Nanobody variants against methionine--tRNA ligase

The target is methionine--tRNA ligase.

Target sequence: MISIDEFGKVELRVATITAAEAHPNADRLVVLSVDLGDEQRQLVAGIRAHYTMEELVGRQIVVVANLQPAKLRGVESQGMLLAATDASSGGVIVLSPEKQVAPGSKVS

Starting nanobody, numbered sequentially and not by an antibody scheme: QVQLQESGGGLVQAGGSLRLSCAASGSIFSSYDMGWYRQAPGKEREFVAAISTDGRTNYRDSVKGRFTISRDNAKNTVYLQMNSLKPEDTAVYYCAAELEEGWIFYEYWGQGTQVTVSS

Folding the sequences together gives this model.
């Protein structure tokens, strides 16, 4: 179990995907450009098998915004999107706000 | 938790060959994609090659056709056969074990082995 103070350390924000490309060095990764309102970021995520690049552009997602940057197969990722793994099918579904919100909106 | 140990580095003349090995400690090696990265002095670590759990490979363009990644799941070992070596291949080579759980990508690193290619 974690405390509410521990959970409070995670910064969650809504981002809008502005571009999506296949990762050059990995079959299952996508490279996303995302708008956080006051900044642009690049994310790398293991959702290539579950989404076309076209259906990702324009979609809002929930991002862990204060994760330390990492390079994933040589490409920098500046955060992590949140998704659900469907227990029945194994499908991966990104989390999105039910209605559009301003990019960078806080999630809690 | 996976622990990785590289070996097989050394000094070689341009045009030569080396074979790097990376031994993984005991647990579920067959569940990991395996990769090789390299870092030259003053440069960022860069991707070299990867081999998925099902054997598919990816290579950095500059090594394609010269380097071959392979894996032996029975020995918990990944290999990098490096042929036609050039001075620009000089770097510390790192083995990585990579696990994708859903959309999350985990990476575990070895300590590195030095490869030096003299002209």
């Amino acid at each position: 179990m974690i405390s509410i103070d521990e959970f409070g350390k995670v910064e969650l924000r809504v981002a809008t995907i502005t571009a999506a490309e296949a990762h050059p060095n990995a079959d299952r990764l996508v490279v996303l450009s995302v708008d956080l309102g006051d900044e642009q970021r690049q994310l790398v995520a293991g959702i290539r098998a579950h989404y076309t690049m076209e259906e990702l552009v324009g979609r809002q997602i929930v991002v862990v915004a204060n994760l330390q940057p990492a390079k994933l197969r040589g490409v920098e990722s500046q955060g992590m999107l949140l998704a659900a793994t469907d227990a029945s099918s194994g499908g991966v579904i990104v989390l999105s706000p039910e209605k559009q919100v301003a990019p960078g909106s806080k999630v809690s | 938790q996976v622990q990785l140990q590289e070996s097989g580095g050394g000094l070689v003349q341009a045009g030569g060959s080396l074979r790097l090995s990376c031994a993984a400690s005991g647990s579920i090696f067959s569940s990991y994609d395996m990769g090789w990265y390299r870092q030259a002095p003053g440069k960022e670590r860069e991707f070299v090659a990867a081999i998925s759990t099902d054997g598919r490979t990816n290579y950095r363009d500059s090594v394609k056709g010269r380097f071959t990644i392979s894996r032996d799941n029975a020995k918990n070992t990944v290999y990098l056969q490096m042929n036609s070596l050039k001075p620009e291949d000089t770097a510390v080579y790192y083995c990585a074990a990579e696990l994708e759980e859903g959309w999350i990508f985990y990476e575990y690193w070895g300590q590195g082995t030095q490869v030096t290619v003299s002209s």

All structures and binding outcomes here are computational estimates, and none has been measured.

(1) Our model estimates that leucine in place of Glu100, in the binder's CDR3, greatly boosts binding. The starting nanobody cannot be placed reliably on the target, whereas this design settles with Leu100 against target loop residues Arg28 and Gly46. Leucine probably suits the site because the aliphatic stem of an arginine and the exposed backbone of a glycine offer surfaces for nonpolar packing. This design becomes the reference, meaning the best so far and the one to which new substitutions are added.

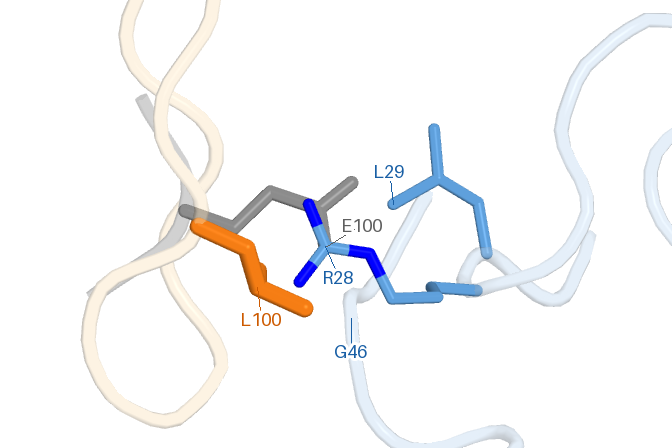
Leucine (orange) in place of Glu100 (gray), with target residues Arg28, Leu29 and Gly46 in blue. The close-ups each come from a single predicted structure, whose polar contacts are dashed; the text goes by what most predictions agree on, which may be fewer bonds.

(2) With histidine in place of Glu98 in CDR3, the binder is predicted to hold the target far less avidly. Glu98 forms a salt bridge with target Arg73. Histidine still lies against that arginine and hydrogen-bonds to it, but offers no negative charge, which probably accounts for much of the loss. Framework contacts also disappear, including the salt bridge from binder Glu44 to target Lys71. Glu98 is retained.

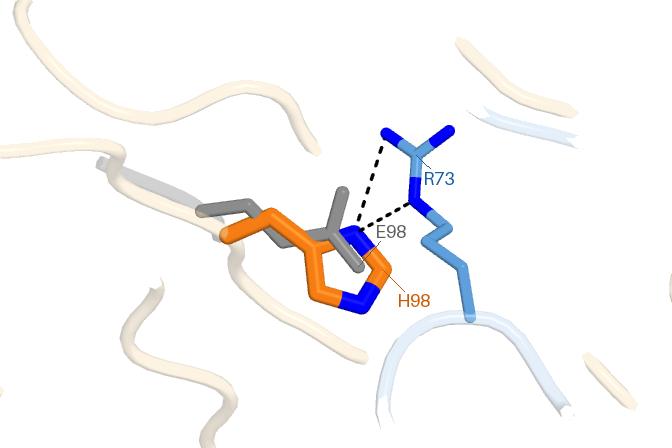
Histidine in place of Glu98, with target Arg73.

(3) Following the introduction of asparagine in place of Asp33 in CDR1, the target is expected to be bound far worse than by the reference. Asp33 pairs with two target arginines, Arg28 and Arg73, while asparagine only grazes Arg28. Binder Tyr37, Glu44 and Phe47 each lose a contact too. Because asparagine is nearly the same shape as aspartate, the comparison points to charge as the property that matters. Asp33 is kept.

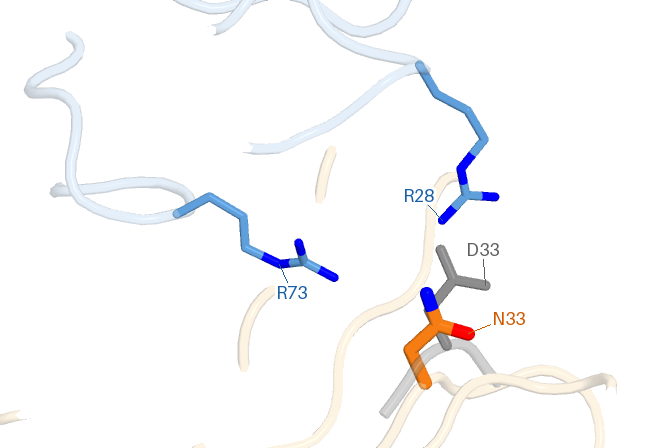
Asparagine in place of Asp33, with target Arg28 and Arg73.

(4) The predicted interface with leucine in place of Asp33 in CDR1 and aspartate in place of Phe105 in CDR3 is likely far worse than that of the reference. The design has no dependable binding geometry, so its contacts cannot be described. It gives up both the carboxylate that bridges target Arg28 and Arg73 and the ring that rests on target Leu29, Leu72 and Arg73. The two effects cannot be separated here, and neither substitution is kept.

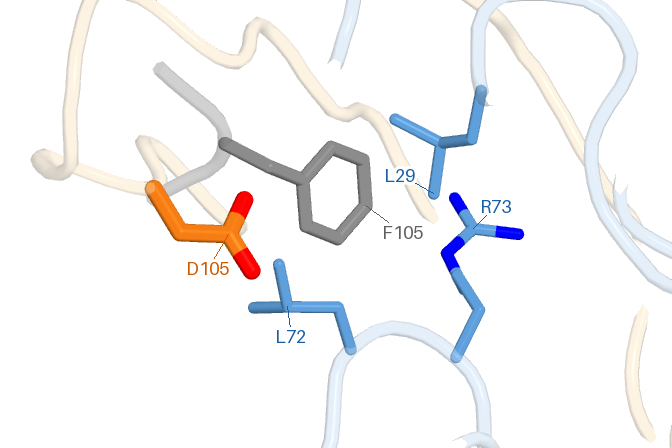
Aspartate in place of Phe105, with target Leu29, Leu72 and Arg73.

(5) With leucine in place of Asp33 as the only change, predicted binding goes down sharply. Both salt bridges give way to a marginal contact with target Arg73, and binder Glu44 and Phe47 lose contacts as well. A new hydrogen bond from binder Glu107 to the Arg73 backbone does not compensate. This substitution is thus enough for a large loss, which leaves the effect of Asp105 in design 4 unresolved. The reference is unchanged.

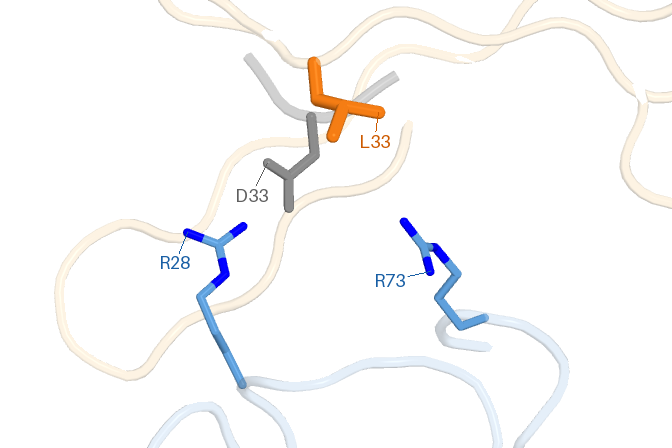
Leucine in place of Asp33, with target Arg28 and Arg73.

(6) Our model estimates that aspartate in place of Leu100 in CDR3 greatly diminishes binding. Leucine packs against target Arg28 and Gly46, and with aspartate the binder no longer takes up a well-defined position. An acid might seem a natural partner for Arg28, but both aspartate and the starting glutamate fare poorly, suggesting that this position needs nonpolar surface more than a countercharge. Leu100 stays.

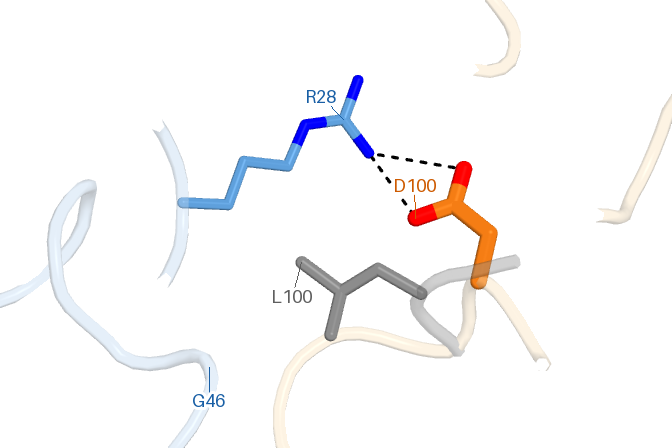
Aspartate in place of Leu100, with target Arg28 and Gly46.

(7) With serine in place of Tyr59 in CDR2 and glutamate in place of Leu100 in CDR3, the binder is expected to engage the target far less avidly. No reliable complex emerges. In the reference, Tyr59 only brushes target Asn25, whereas Leu100 sits against Arg28 and Gly46. Glu100 is the likelier cause, since design 1 shows a large difference from that position alone. Neither substitution is carried forward.

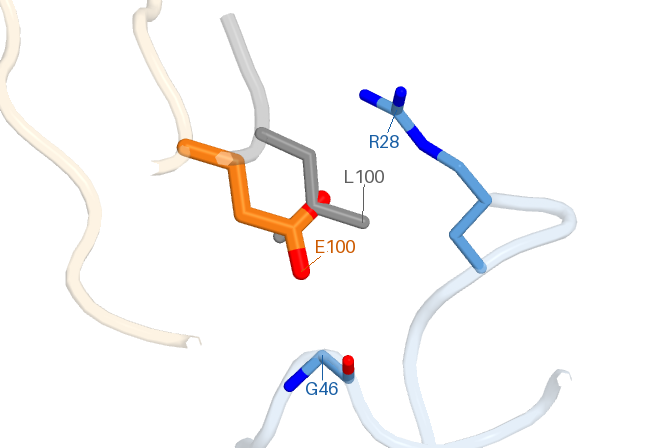
Glutamate in place of Leu100, with target Arg28 and Gly46.

(8) Following the introduction of asparagine in place of Trp103 in CDR3, the target is predicted to be bound better than by the reference. Tryptophan covers target Gly46 and the strand residues Leu81, Leu82, Ala83 and Val92, and hydrogen-bonds to the backbones of Gly46 and Leu81. Asparagine keeps only the bond to Leu81 and the packing against Leu81 and Ala83. Binder Ile104 also eases away from target Met80, and binder Phe105 from target Arg73. The contacts do not explain the gain, although a compact amide may reach the strand backbone with less strain. This design becomes the reference.

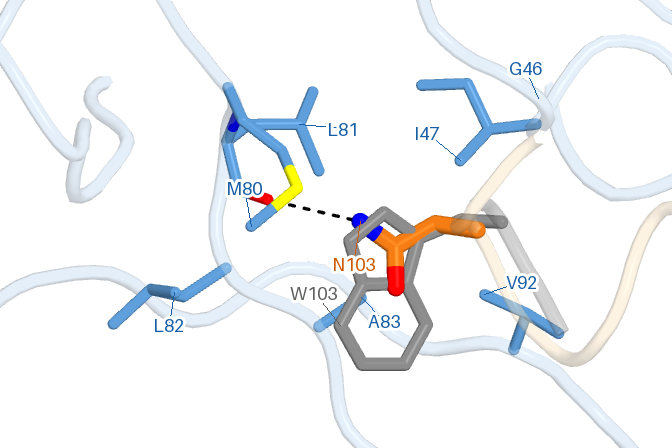
Asparagine in place of Trp103, with target residues including Gly46, Leu81, Ala83 and Val92.

(9) The modelled interface with tyrosine in place of Asp33 in CDR1 is likely much poorer than that of the reference. Tyrosine leans on target Arg28 but cannot reproduce the salt bridges to Arg28 and Arg73. Binder Ala50 and Asn58 also lose their packing against target Arg73 and Asn25, respectively. Aromatic rings often pair well with arginine, but here a ring appears to be no replacement for a carboxylate. Asp33 remains.

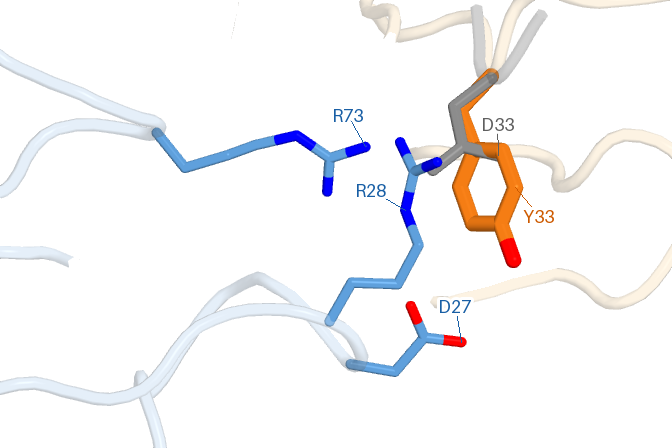
Tyrosine in place of Asp33, with target Asp27, Arg28 and Arg73.

(10) With proline in place of Asn103 in CDR3, computed binding goes down. Proline lies against target Leu81, Ala83 and Val92 and restores the main-chain hydrogen bond with Gly46, while binder Ile104 and Phe105 regain their earlier packing. However, it has no hydrogen-bond donor, and the bond to the Leu81 backbone is lost. Taken with the tryptophan comparison, this suggests that making that bond with a small side chain is worth more than broader packing. Asn103 is retained.

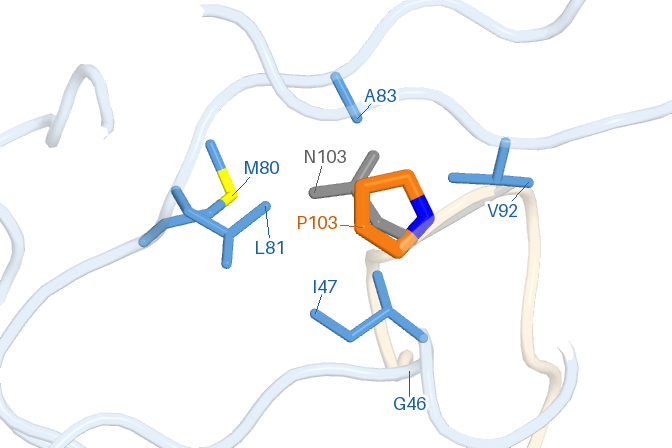
Proline in place of Asn103, with target residues including Gly46, Leu81, Ala83 and Val92.

(11) Our model estimates that serine in place of Arg56 in CDR2 leaves binding essentially unchanged. The salt bridge from Arg56 to target loop residue Asp27 becomes a hydrogen bond from serine. Either the hydrogen bond is an adequate replacement or the ion pair contributes little, as is common where water competes for both charges. The reference keeps Arg56.

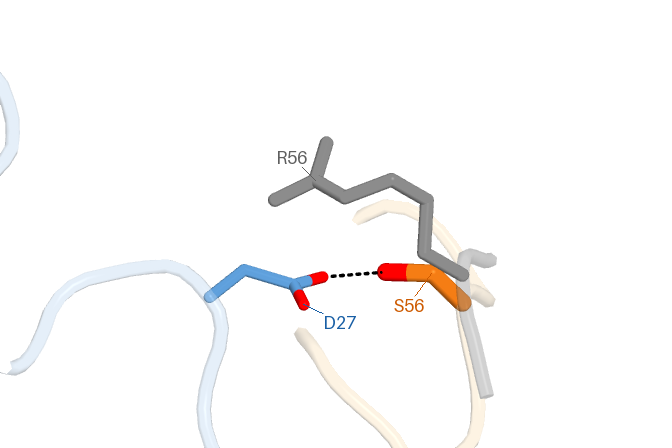
Serine in place of Arg56, with target Asp27.

(12) With tryptophan in place of both Asp33 in CDR1 and Glu98 in CDR3, the binder is predicted to hold the target much less avidly. Trp33 makes only glancing contact with target Asp27 and Arg28, and Trp98 rests on Arg73. The salt bridges from both positions vanish, as does that between binder Glu44 and target Lys71. Lost charge and added bulk may both contribute, and the share of each substitution is unknown. Neither is kept.

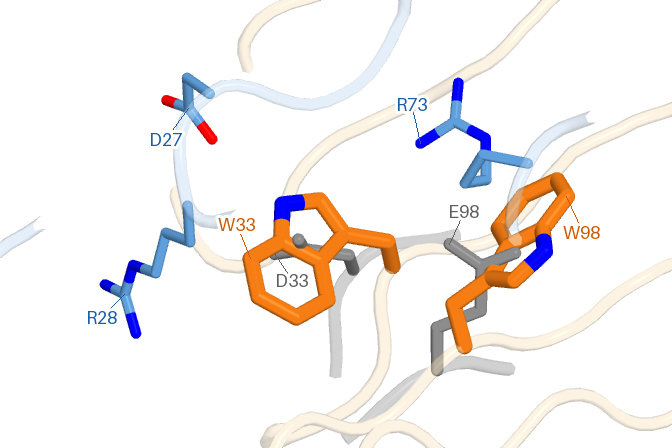
Tryptophan in place of both Asp33 and Glu98, with target Asp27, Arg28 and Arg73.

(13) Following the introduction of aspartate in place of Ser52 and phenylalanine in place of Asn58, both in CDR2, the target is expected to be bound better than by the reference. Ser52 has no consistent partner, whereas Asp52 adds a salt bridge to target Arg73. Phe58 extends the packing at its position from target Asn25 alone to Asn25, Ala26 and Asp27. These gains apparently outweigh any repulsion from binder Asp52 and Asp54, which now lie near target Asp27. Neither substitution can be credited separately, and both pass into the new reference.

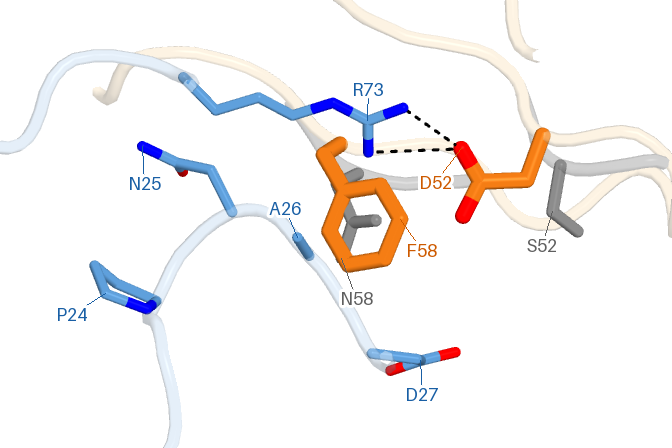
Aspartate in place of Ser52 and phenylalanine in place of Asn58, with target Pro24, Asn25, Ala26, Asp27 and Arg73.

(14) The predicted interface with tyrosine in place of Phe105 in CDR3 is likely on a par with that of the reference. Either ring sits against target strand residues Leu29 and Leu72. The added hydroxyl gains no hydrogen bond to the target and seems not to disturb this hydrophobic contact. Phe105 stays.

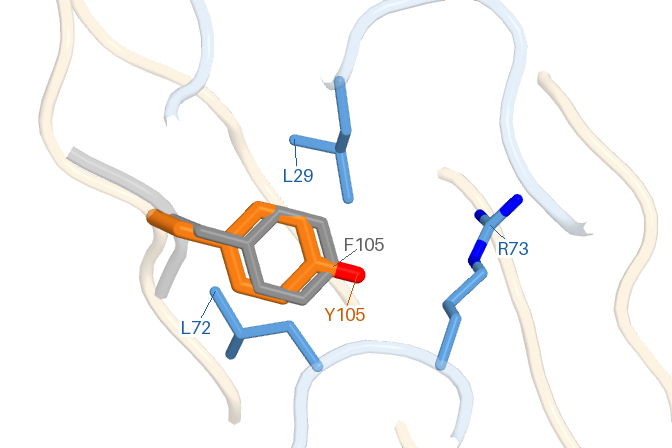
Tyrosine in place of Phe105, with target Leu29, Leu72 and Arg73.

(15) With tyrosine in place of Glu98 in CDR3, predicted binding falls steeply. The salt bridge to target Arg73 is reduced to packing, and gains elsewhere, including a hydrogen bond from binder Tyr37 to the Arg73 backbone, do not make up for it. As with histidine, touching this arginine appears insufficient without a negative charge. Glu98 is kept.

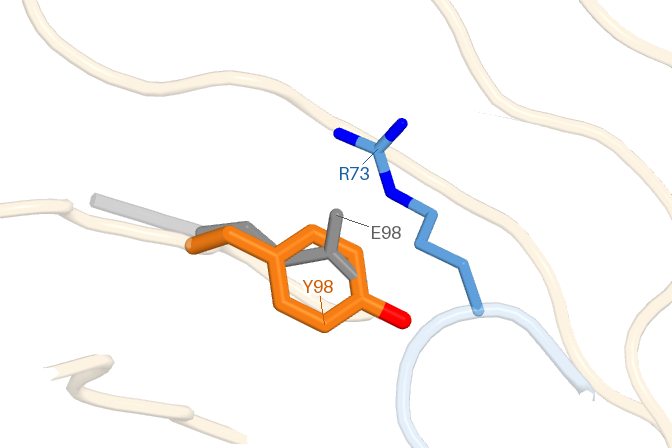
Tyrosine in place of Glu98, with target Arg73.

(16) Our model estimates that valine in place of Ile104 in CDR3 does not appreciably change binding. Isoleucine only skims target Met80, while the shorter valine settles against it, and binder Asn103 packs more closely on target Leu81. Both side chains are nonpolar and beta-branched, which may be why these small adjustments make little difference. The reference retains Ile104.

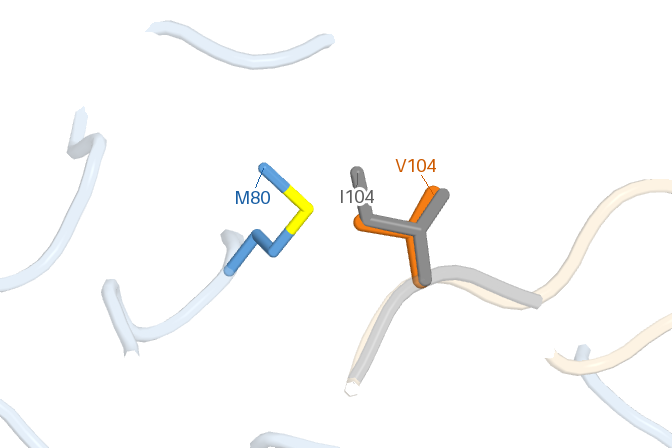
Valine in place of Ile104, with target Met80.

(17) With glutamate in place of Leu100 and proline in place of Asn103, both in CDR3, the binder is expected to engage the target far less avidly. Glu100 stays against target Arg28 and even forms a salt bridge with it, but loses the contact with Gly46. Pro103 trades the hydrogen bond to the Leu81 backbone for a main-chain bond with Gly46. Each residue is disfavored on its own in earlier comparisons, so both probably contribute despite the new ion pair. Neither is adopted.

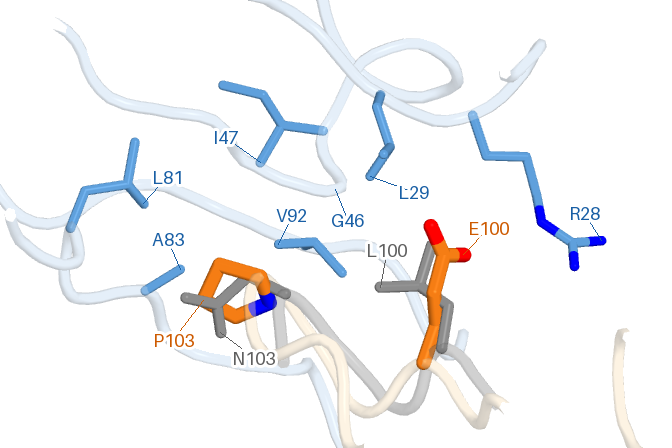
Glutamate in place of Leu100 and proline in place of Asn103, with target residues including Arg28, Gly46, Leu81 and Ala83.

(18) Following the introduction of isoleucine in place of Phe105 in CDR3, the target is predicted to be bound about as well as by the reference. Isoleucine meets the same target residues, Leu29 and Leu72, and added contacts from binder Tyr37, Arg56 and Asn103 bring no clear benefit. The two leucines appear to accept a sizeable hydrophobic partner whether or not it is aromatic. Phe105 remains.

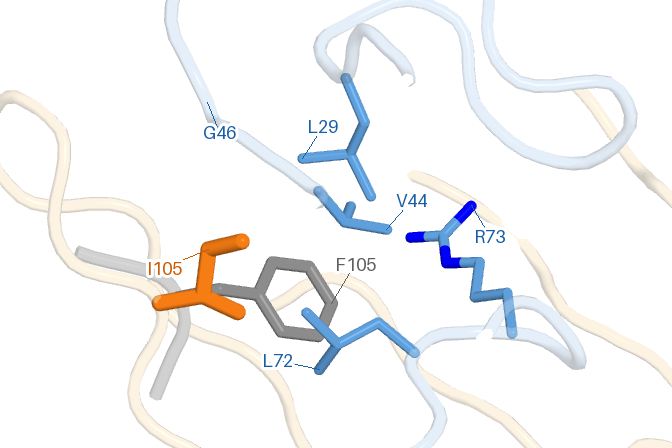
Isoleucine in place of Phe105, with target residues including Leu29, Leu72 and Arg73.

(19) With leucine in place of Arg56 in CDR2, computed binding stays about level. Leucine lies against target Asp27 where arginine makes a salt bridge. Since charged, small polar and nonpolar side chains all perform similarly here, that salt bridge probably adds little. Arg56 is retained.

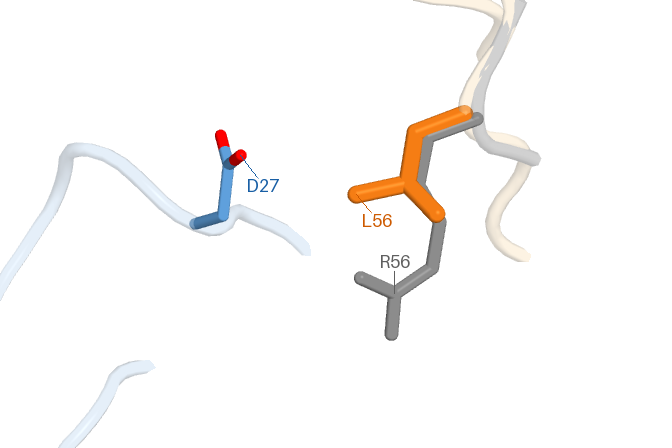
Leucine in place of Arg56, with target Asp27.

The best design overall is design 13, which carries aspartate in place of Ser52, phenylalanine in place of Asn58, leucine in place of Glu100 and asparagine in place of Trp103. Its interface is modelled with confidence, and its predicted binding is far better than that of the starting nanobody.

Final sequence: QVQLQESGGGLVQAGGSLRLSCAASGSIFSSYDMGWYRQAPGKEREFVAAIDTDGRTFYRDSVKGRFTISRDNAKNTVYLQMNSLKPEDTAVYYCAAELLEGNIFYEYWGQGTQVTVSS

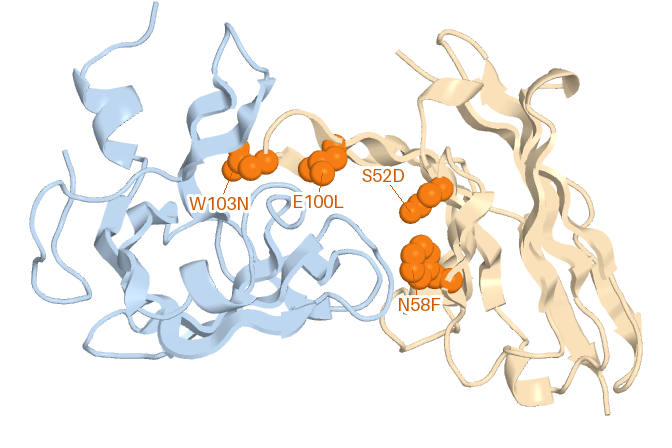
The whole final complex, with the target in pale blue, the binder in pale orange and the side chains that differ from the start as orange spheres.

Against this target, the predictions favor acidic side chains gathered around target Arg73 and Arg28. Binder Asp33 bridges both arginines and Glu98 pairs with Arg73, and every replacement examined at either position causes a large predicted loss. Asp52 joins this cluster and is favored together with Phe58, which covers the target loop from Asn25 to Asp27. In the framework, binder Glu44 pairs with target Lys71 and binder Phe47 rests on target Asn25 and Arg73, although neither position is varied here.

In the rest of CDR3, the predictions favor nonpolar leucine at position 100, against target Arg28 and Gly46, and compact asparagine at position 103, hydrogen-bonded to the backbone of target Leu81. Position 105 accepts phenylalanine, tyrosine or isoleucine against target Leu29 and Leu72, and position 104 accepts isoleucine or valine. Position 56 in CDR2 tolerates quite different chemistries.

The changes to avoid, on these predictions, are removing the charge at 33 or 98, placing an acid at 100, and exchanging Asn103 for tryptophan or proline. An extra salt bridge or a broader contact surface does not by itself improve predicted binding, and its value depends on where in the interface it sits.